The target was a Par3/HAL N-terminal domain-containing protein from Pelagomonadales.

Target sequence: MLDVVVRDKCIKVSCGAATQRVKWLGHVGIARYDDKTYQGWKQLGVPTKITKADGVELDPGAVVREVLNDGDTVYVSHSLEPQDAERQD

Starting nanobody, numbered sequentially along the chain: QVQLVESGGALVQPGGSLRLSCAASGFTSKVAPRRWYRQAPGKEREWVAGMETYKDKTSYEDSVKGRFTISRDDARNTVYLQMNSLKPEDTAVYYCNVWYNRDYWGQGTQVTVSS

Structure prediction before any mutation:
């Protein structure tokens, strides 16, 4: 079980044997950012960078179990800027 | 426009203490991680401490564990670095970092530890 953080959401992802690539986590996190349709790429686009808690960038081609442990968190950057009113001036 | 402003850097003697502050504006998030980095002259910037804010978990580079403490004040949108038992090797410019889809950086605050 990994935490995938996209913007202000934390998305829990079950990886089974964790044989997926890191890039897959990015796509899943972005898709599930829209928790009604699972089409979050329409708002956010594609993953552009995936980092660990200390800011170290992960290779999107790396195998999950080789670079991440159960309970770890990844932070996913996305290619499109959504329009929202999350702050006031 | 996200802005980060560090303060609290000073000249101190070995064994001394400082508290750095990083005030954020143009941004609020209960999830975005906060980090401190430092860069000594002629060296690469290195990660010092971080907070995974959404689960309130802190972590530290090995050489500062037990001496430095990262904390936050959500009401003031401010992150702190309490630095105790300072050593000459802690001399650096300290940078505040917030990640929110991309990295945001402050301009840095100078910490000098010298006799």
């Amino acid at each position: 079980m990994l935490d995938v953080v996209v913007r202000d959401k934390c998305i829990k992802v079950s990886c089974g044997a964790a044989t997926q690539r890191v890039k897959w986590l990015g796509h899943v996190g972005i898709a599930r950012y829209d928790d009604k349709t699972y089409q979050g790429w329409k708002q956010l686009g594609v993953p552009t960078k995936i980092t660990k808690a200390d800011g170290v960038e992960l290779d999107p081609g790396a195998v999950v179990r080789e670079v991440l442990n159960d309970g770890d968190t990844v932070y996913v950057s996305h290619s499109l800027e959504p329009q929202d009113a999350e702050r006031q001036d | 426009q996200v802005q980060l402003v560090e303060s609290g850097g000073a000249l101190v003697q070995p064994g001394g203490s400082l508290r750095l502050s990083c005030a954020a504006s143009g941004f609020t998030s209960k999830v975005a991680p906060r980090r401190w980095y430092r860069q000594a002259p002629g060296k690469e910037r290195e990660w010092v401490a971080g907070m995974e804010t959404y689960k309130d978990k802190t972590s530290y580079e090995d050489s500062v564990k037990g001496r430095f403490t990262i904390s936050r004040d959500d009401a003031r949108n401010t992150v702190y670095l309490q630095m105790n038992s300072l050593k000459p090797e802690d001399t650096a410019v300290y940078y505040c970092n917030v990640w929110y889809n991309r990295d945001y950086w402050g301009q840095g605050t100078q910490v000098t530890v010298s006799s």

All structures and changes in binding here came from computation, not measurement.

Step 1 combined P33S, R35K and E52D. The binder's Pro33 had rested on target Tyr75, Arg35 had hydrogen-bonded to the target's Ala53 backbone, and Glu52 to its Thr73 and Tyr75. According to the prediction, these substitutions made the binder far worse at holding the target. No reliable pose emerged. The shorter side chains may have fallen short of their partners.

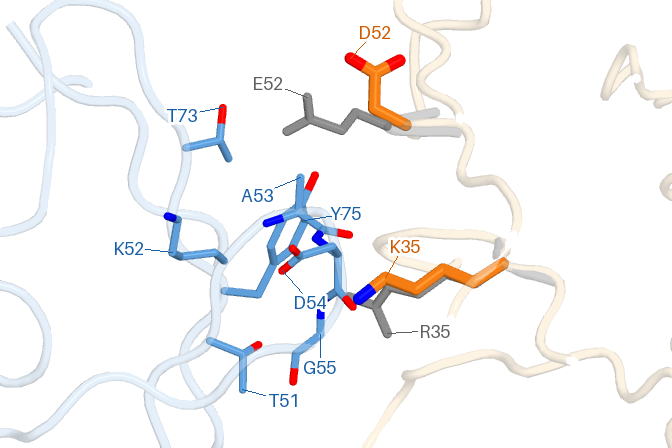
R35K and E52D laid onto the earlier pose near target Ala53, Thr73 and Tyr75, with old side chains gray, new ones orange and target residues blue. These views use one predicted model apiece and draw its polar contacts as dashes; the discussion ignores those that don't recur across predictions.

Step 2 made D103Q in CDR3, where Asp103 had formed a salt bridge with target Lys49. As a result, much predicted affinity was lost. The binder could not be placed with confidence. Since glutamine is neutral, the charge pair probably mattered.

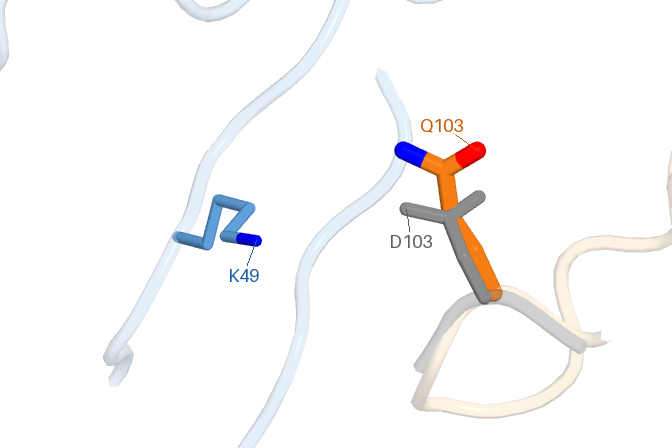
D103Q beside target Lys49.

Step 3 joined G26V, V31A and N101R. The binder's Gly26 had made no steady contact, Val31 had touched target Val5 and Asp8, and Asn101 had hydrogen-bonded to target Ser77 and His78. When modeled, the trio appeared to impair binding severely. The pose was uncertain, but alanine offers less packing surface, and arginine may have been unwelcome near target Arg7.

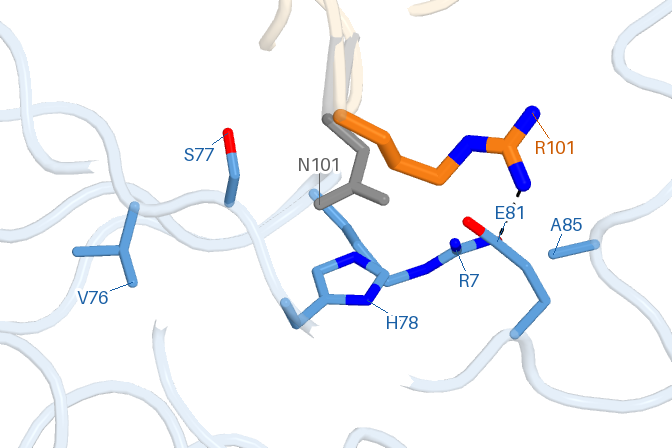
N101R near target Arg7, Ser77, His78 and Glu81.

Step 4 brought P33Y, T53S and Y54R. The binder's Pro33 had met target Tyr75, Thr53 had lacked a steady partner, and Tyr54 had hydrogen-bonded to target Asp3 and Thr73 while covering Val5 and Cys10. Far weaker binding was computed, with no dependable pose. Arginine may have replaced the ring poorly, or Tyr33 may have crowded the interface.

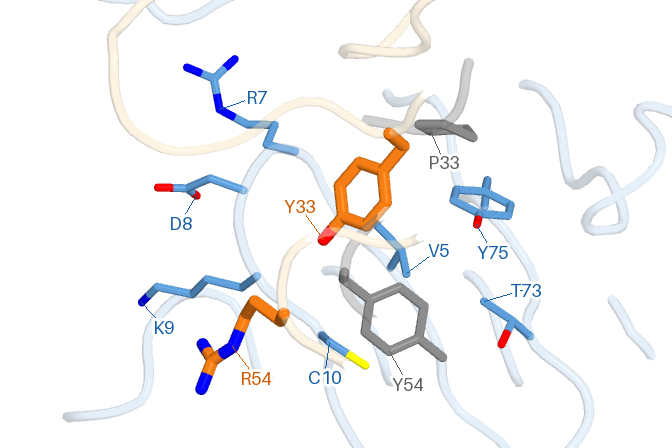
Y54R and P33Y near target Val5, Cys10, Thr73 and Tyr75.

Step 5 tried V31I, E52L and Y54R. The binder's Val31 had lain against target Val5 and Asp8, while its Glu52 and Tyr54 had both hydrogen-bonded to target Thr73. The modeled variant seemed to bind much less strongly than the running best. Its placement was unresolved, though leucine could not have kept the glutamate's hydrogen bonds.

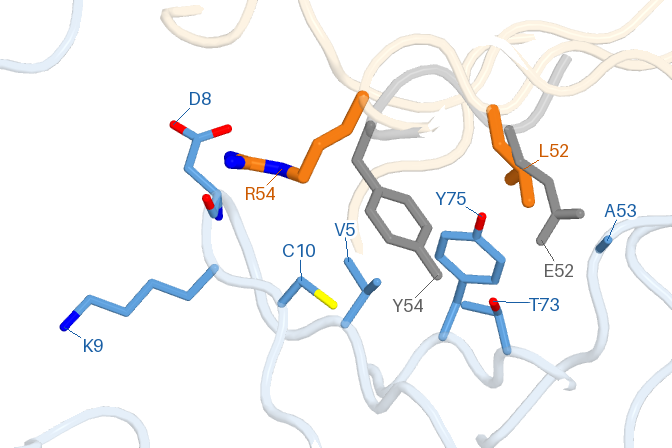
Y54R and E52L laid onto the earlier pose near target Val5, Ala53, Thr73 and Tyr75.

Step 6 made R35K, Y54Q and N101I, one in each CDR. The old residues had hydrogen-bonded, respectively, to the target's Ala53 backbone, its Asp3 and Thr73, and its Ser77 and His78. The substitutions badly compromised predicted affinity, and no convincing complex formed. Disturbing several polar anchors together was perhaps too much.

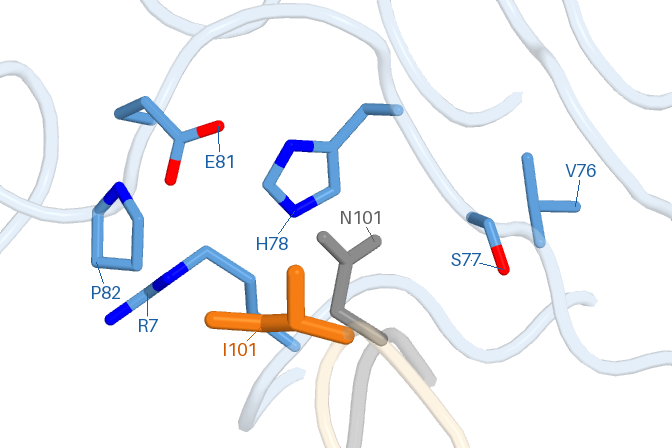
N101I near target Ser77, His78 and Glu81.

Step 7 tested R35F alone. The binder's Arg35 had bonded to the target's Ala53 backbone and leaned on its Asp54 and Gly55. According to the prediction, phenylalanine left the binder much worse at holding the target. No trustworthy pose was found. This target loop likely needed a hydrogen-bond donor, which a phenyl ring lacks.

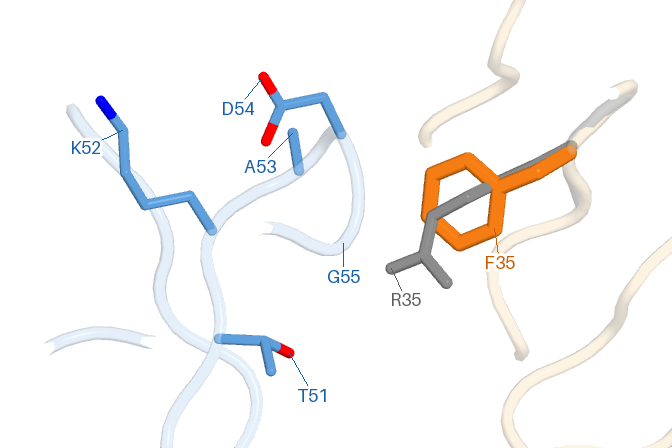
R35F laid onto the earlier pose beside target Thr51 through Gly55.

Step 8 paired W99Q with N101R. The binder's Trp99 had covered target Tyr75 and Val76, and both old residues had hydrogen-bonded to target Ser77. As a result of the pair, computed affinity fell steeply. The binding mode was unclear, but glutamine probably could not replace the indole's broad surface.

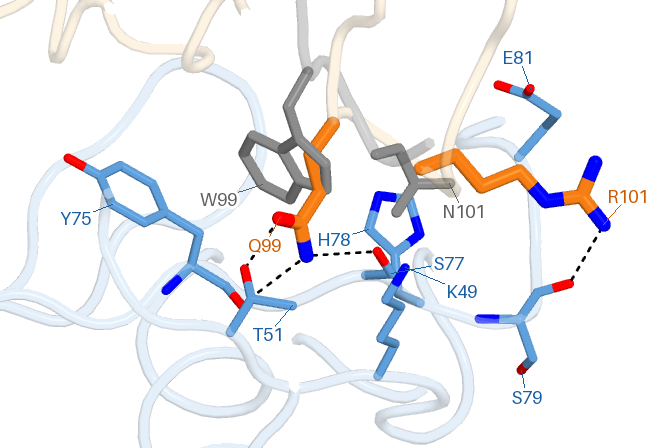
W99Q and N101R near target Tyr75, Ser77 and His78.

Step 9 introduced S29K and K55E. The binder's Ser29 had hydrogen-bonded to target Asp8, and its Lys55 to target Thr73. In the model, this pair appeared to impair binding greatly and gave no settled pose. Glutamate may have been repelled by acidic target residues such as Asp3.

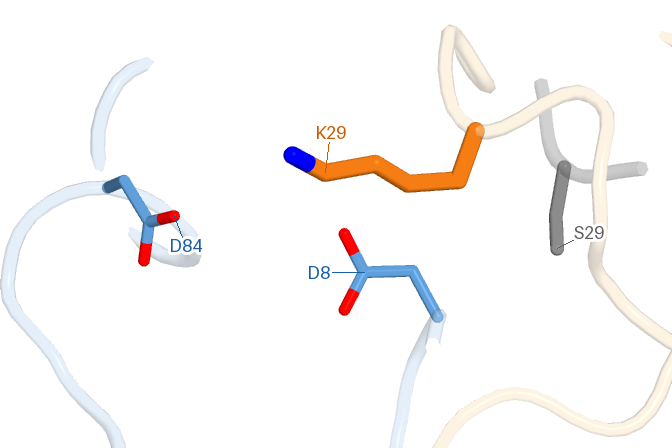
S29K near target Asp8 and Asp84.

Step 10 combined P33I, R35H and Y100F. The binder's Pro33 had touched target Tyr75, Arg35 the target loop around Asp54, and Tyr100 target Arg7 and Asp8. Much weaker binding was computed, without a reliable pose, so the starting design remained the running best. Histidine may have been too short to reach the loop's backbone.

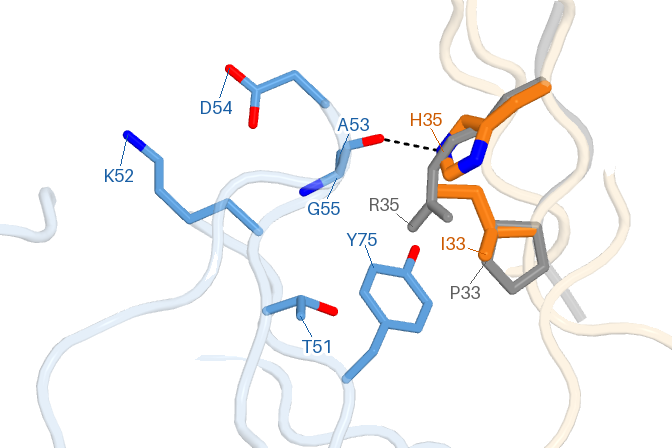
R35H and P33I near target Ala53, Asp54 and Tyr75.

Step 11 paired V31Y with Y100F. The binder's Val31 had touched target Val5 and Asp8, and its Tyr100 had lain against target Arg7 and hydrogen-bonded to Asp8. The modeled variant seemed to bind more strongly than the running best, and replaced it. Tyr31 kept valine's partners and added target Lys9 and Cys10, while Phe100 retained only Arg7. Elsewhere, binder Glu52 gained packing against target Tyr75, Ser29 lost its hydrogen bond to target Asp8, and Asn101 lost packing against target Ser77. Wider coverage by Tyr31 plausibly outweighed the losses, though neither substitution was tested alone.

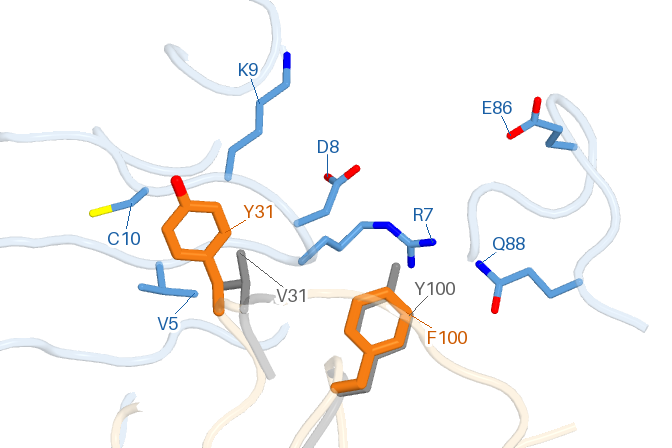
V31Y and Y100F near target Val5, Arg7, Asp8, Lys9 and Cys10.

Step 12 made A32V, P33V and N101W. The binder's Ala32 had lacked steady contact, Pro33 had met target Tyr75, and Asn101 had hydrogen-bonded to target Ser77, His78 and Glu81. The substitutions boosted predicted affinity and were carried forward. Val32 found no steady partner, and Val33 still met Tyr75. Trp101 kept the backbone bond to Ser77 and spread across target Arg7, His78, Leu80, Glu81 and Pro82. Binder Tyr54 shifted its packing from target Asp3 to Val5, while binder Glu52 and Lys55 lost hydrogen bonds to target Thr73 and the Gly71 backbone, respectively. The indole's larger footprint may explain the gain, but the valines could have contributed.

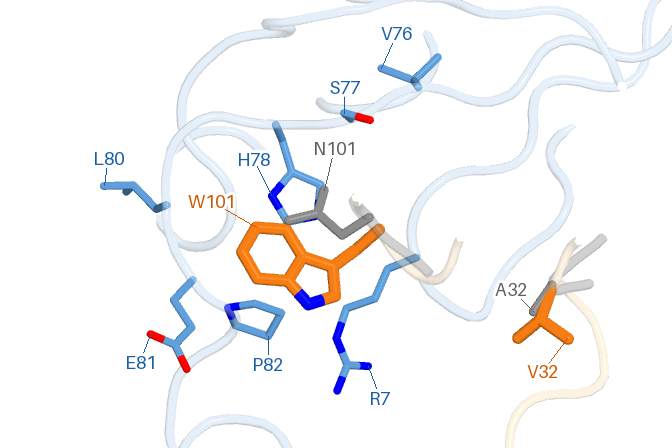
N101W and A32V, with target Arg7, His78, Leu80, Glu81 and Pro82.

Step 13 tried R102W in CDR3, where Arg102 had only grazed target Ser77. According to the prediction, it made the binder far worse at holding the target. Trp102 merely brushed target Ser77 and His78, so the contacts did not explain the drop.

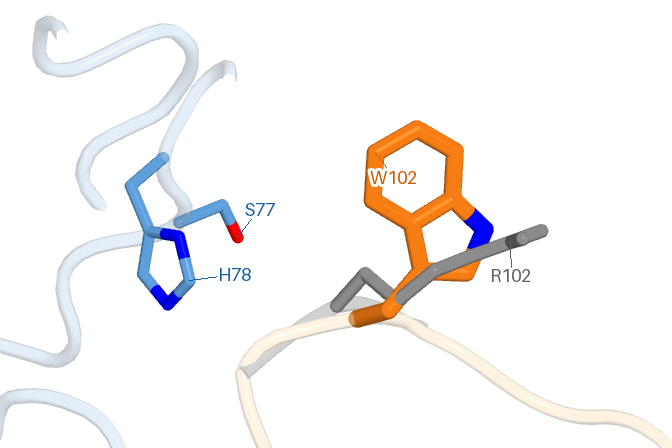
R102W beside target Ser77 and His78.

Step 14 made T53I in CDR2, where Thr53 had no lasting target contact. As a result, predicted affinity was gained, and the variant became the running best. Ile53 had no steady partner either, leaving the gain unexplained by contacts. It might have steadied the loop carrying binder Glu52 and Tyr54.

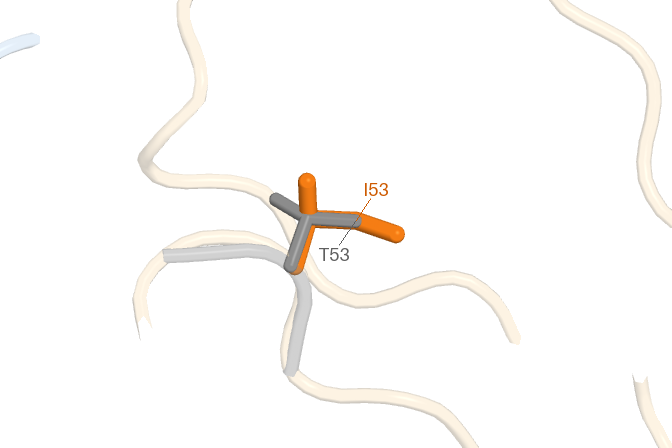
T53I, with no target residue close enough to draw.

Step 15 paired Y31F with D103E. The binder's Tyr31 had covered target Val5, Asp8, Lys9 and Cys10, and its Asp103 had paired with target Lys49. As modeled, the substitutions appeared to impair binding sharply. Glu103 kept the salt bridge, but Phe31 made no steady contact. Binder Ser29 left target Asp8, and Tyr54 lost its hydrogen bonds to target Asp3 and Thr73, although binder Val32 reached target Tyr75 and Lys55 formed a salt bridge with Asp3. The missing hydroxyl or the longer acid may have shifted how the binder sat.

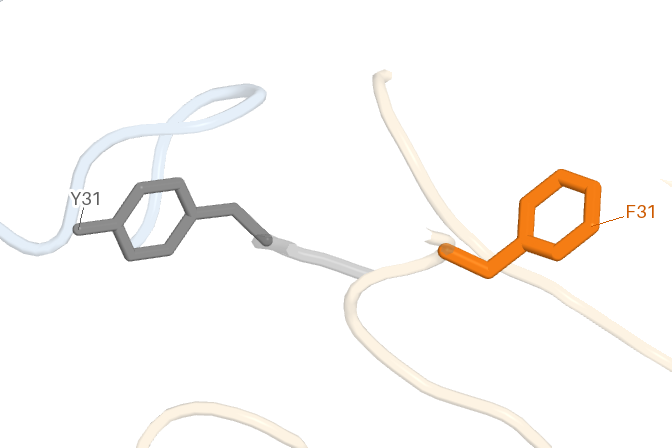
Y31F, with the old binder laid onto the new pose and no target residue close enough to draw.

Step 16 combined Y31N and E52I. The binder's Tyr31 had covered the patch around target Val5, and its Glu52 had touched target Ala53 and hydrogen-bonded to Tyr75. Far weaker binding was computed, and no clear pose emerged. Losing the ring, the carboxylate or both was the likely cause.

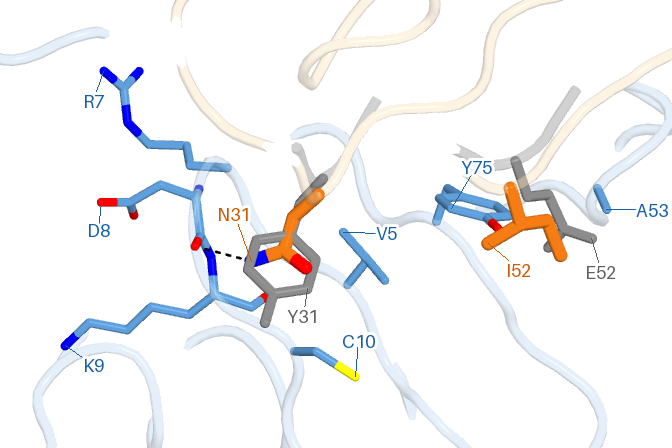
Y31N and E52I near target Val5, Asp8, Cys10, Ala53 and Tyr75.

The best design came from step 14 and carried V31Y, A32V, P33V, T53I, Y100F and N101W. It was predicted to bind far better than the start, with a confidently modeled interface.

Final sequence: QVQLVESGGALVQPGGSLRLSCAASGFTSKYVVRRWYRQAPGKEREWVAGMEIYKDKTSYEDSVKGRFTISRDDARNTVYLQMNSLKPEDTAVYYCNVWFWRDYWGQGTQVTVSS

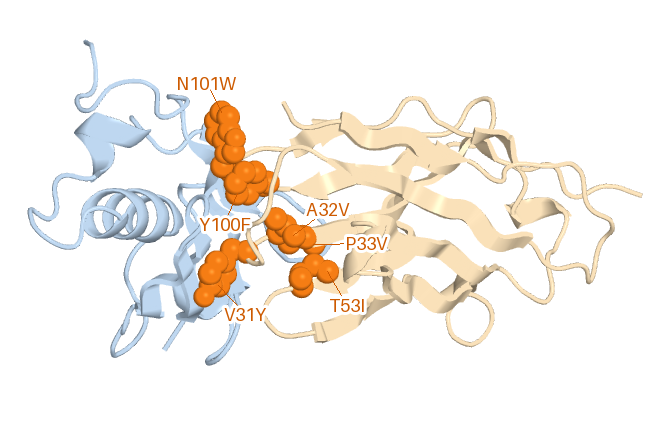
The final complex, with the target pale blue, the binder pale orange and side chains that differ from the start as orange spheres.

Overall, the predictions favored broad aromatic coverage: binder Tyr31 and Tyr54 around target Cys10, Trp99 over target Val5, Tyr75 and Val76, Phe100 on target Arg7, and Trp101 across target Arg7, His78 and Glu81. They also favored keeping the binder's polar anchors: Asp103 opposite target Lys49, Arg35 at the target's Lys52 and Ala53 backbone, Glu52 at target Tyr75, and Lys55 at target Thr73. Framework Tyr37 and Trp47, never varied, held target Asp54. Valine suited binder position 33, and isoleucine position 53.

The clearest things to avoid were neutralizing Asp103, replacing Arg35 with phenylalanine and putting tryptophan at binder position 102, each of which sharply weakened predicted binding on its own. Replacing the binder's Tyr31, Glu52, Tyr54, Lys55 or Trp99 also fared poorly, but was tried only alongside other substitutions, so those preferences were less certain.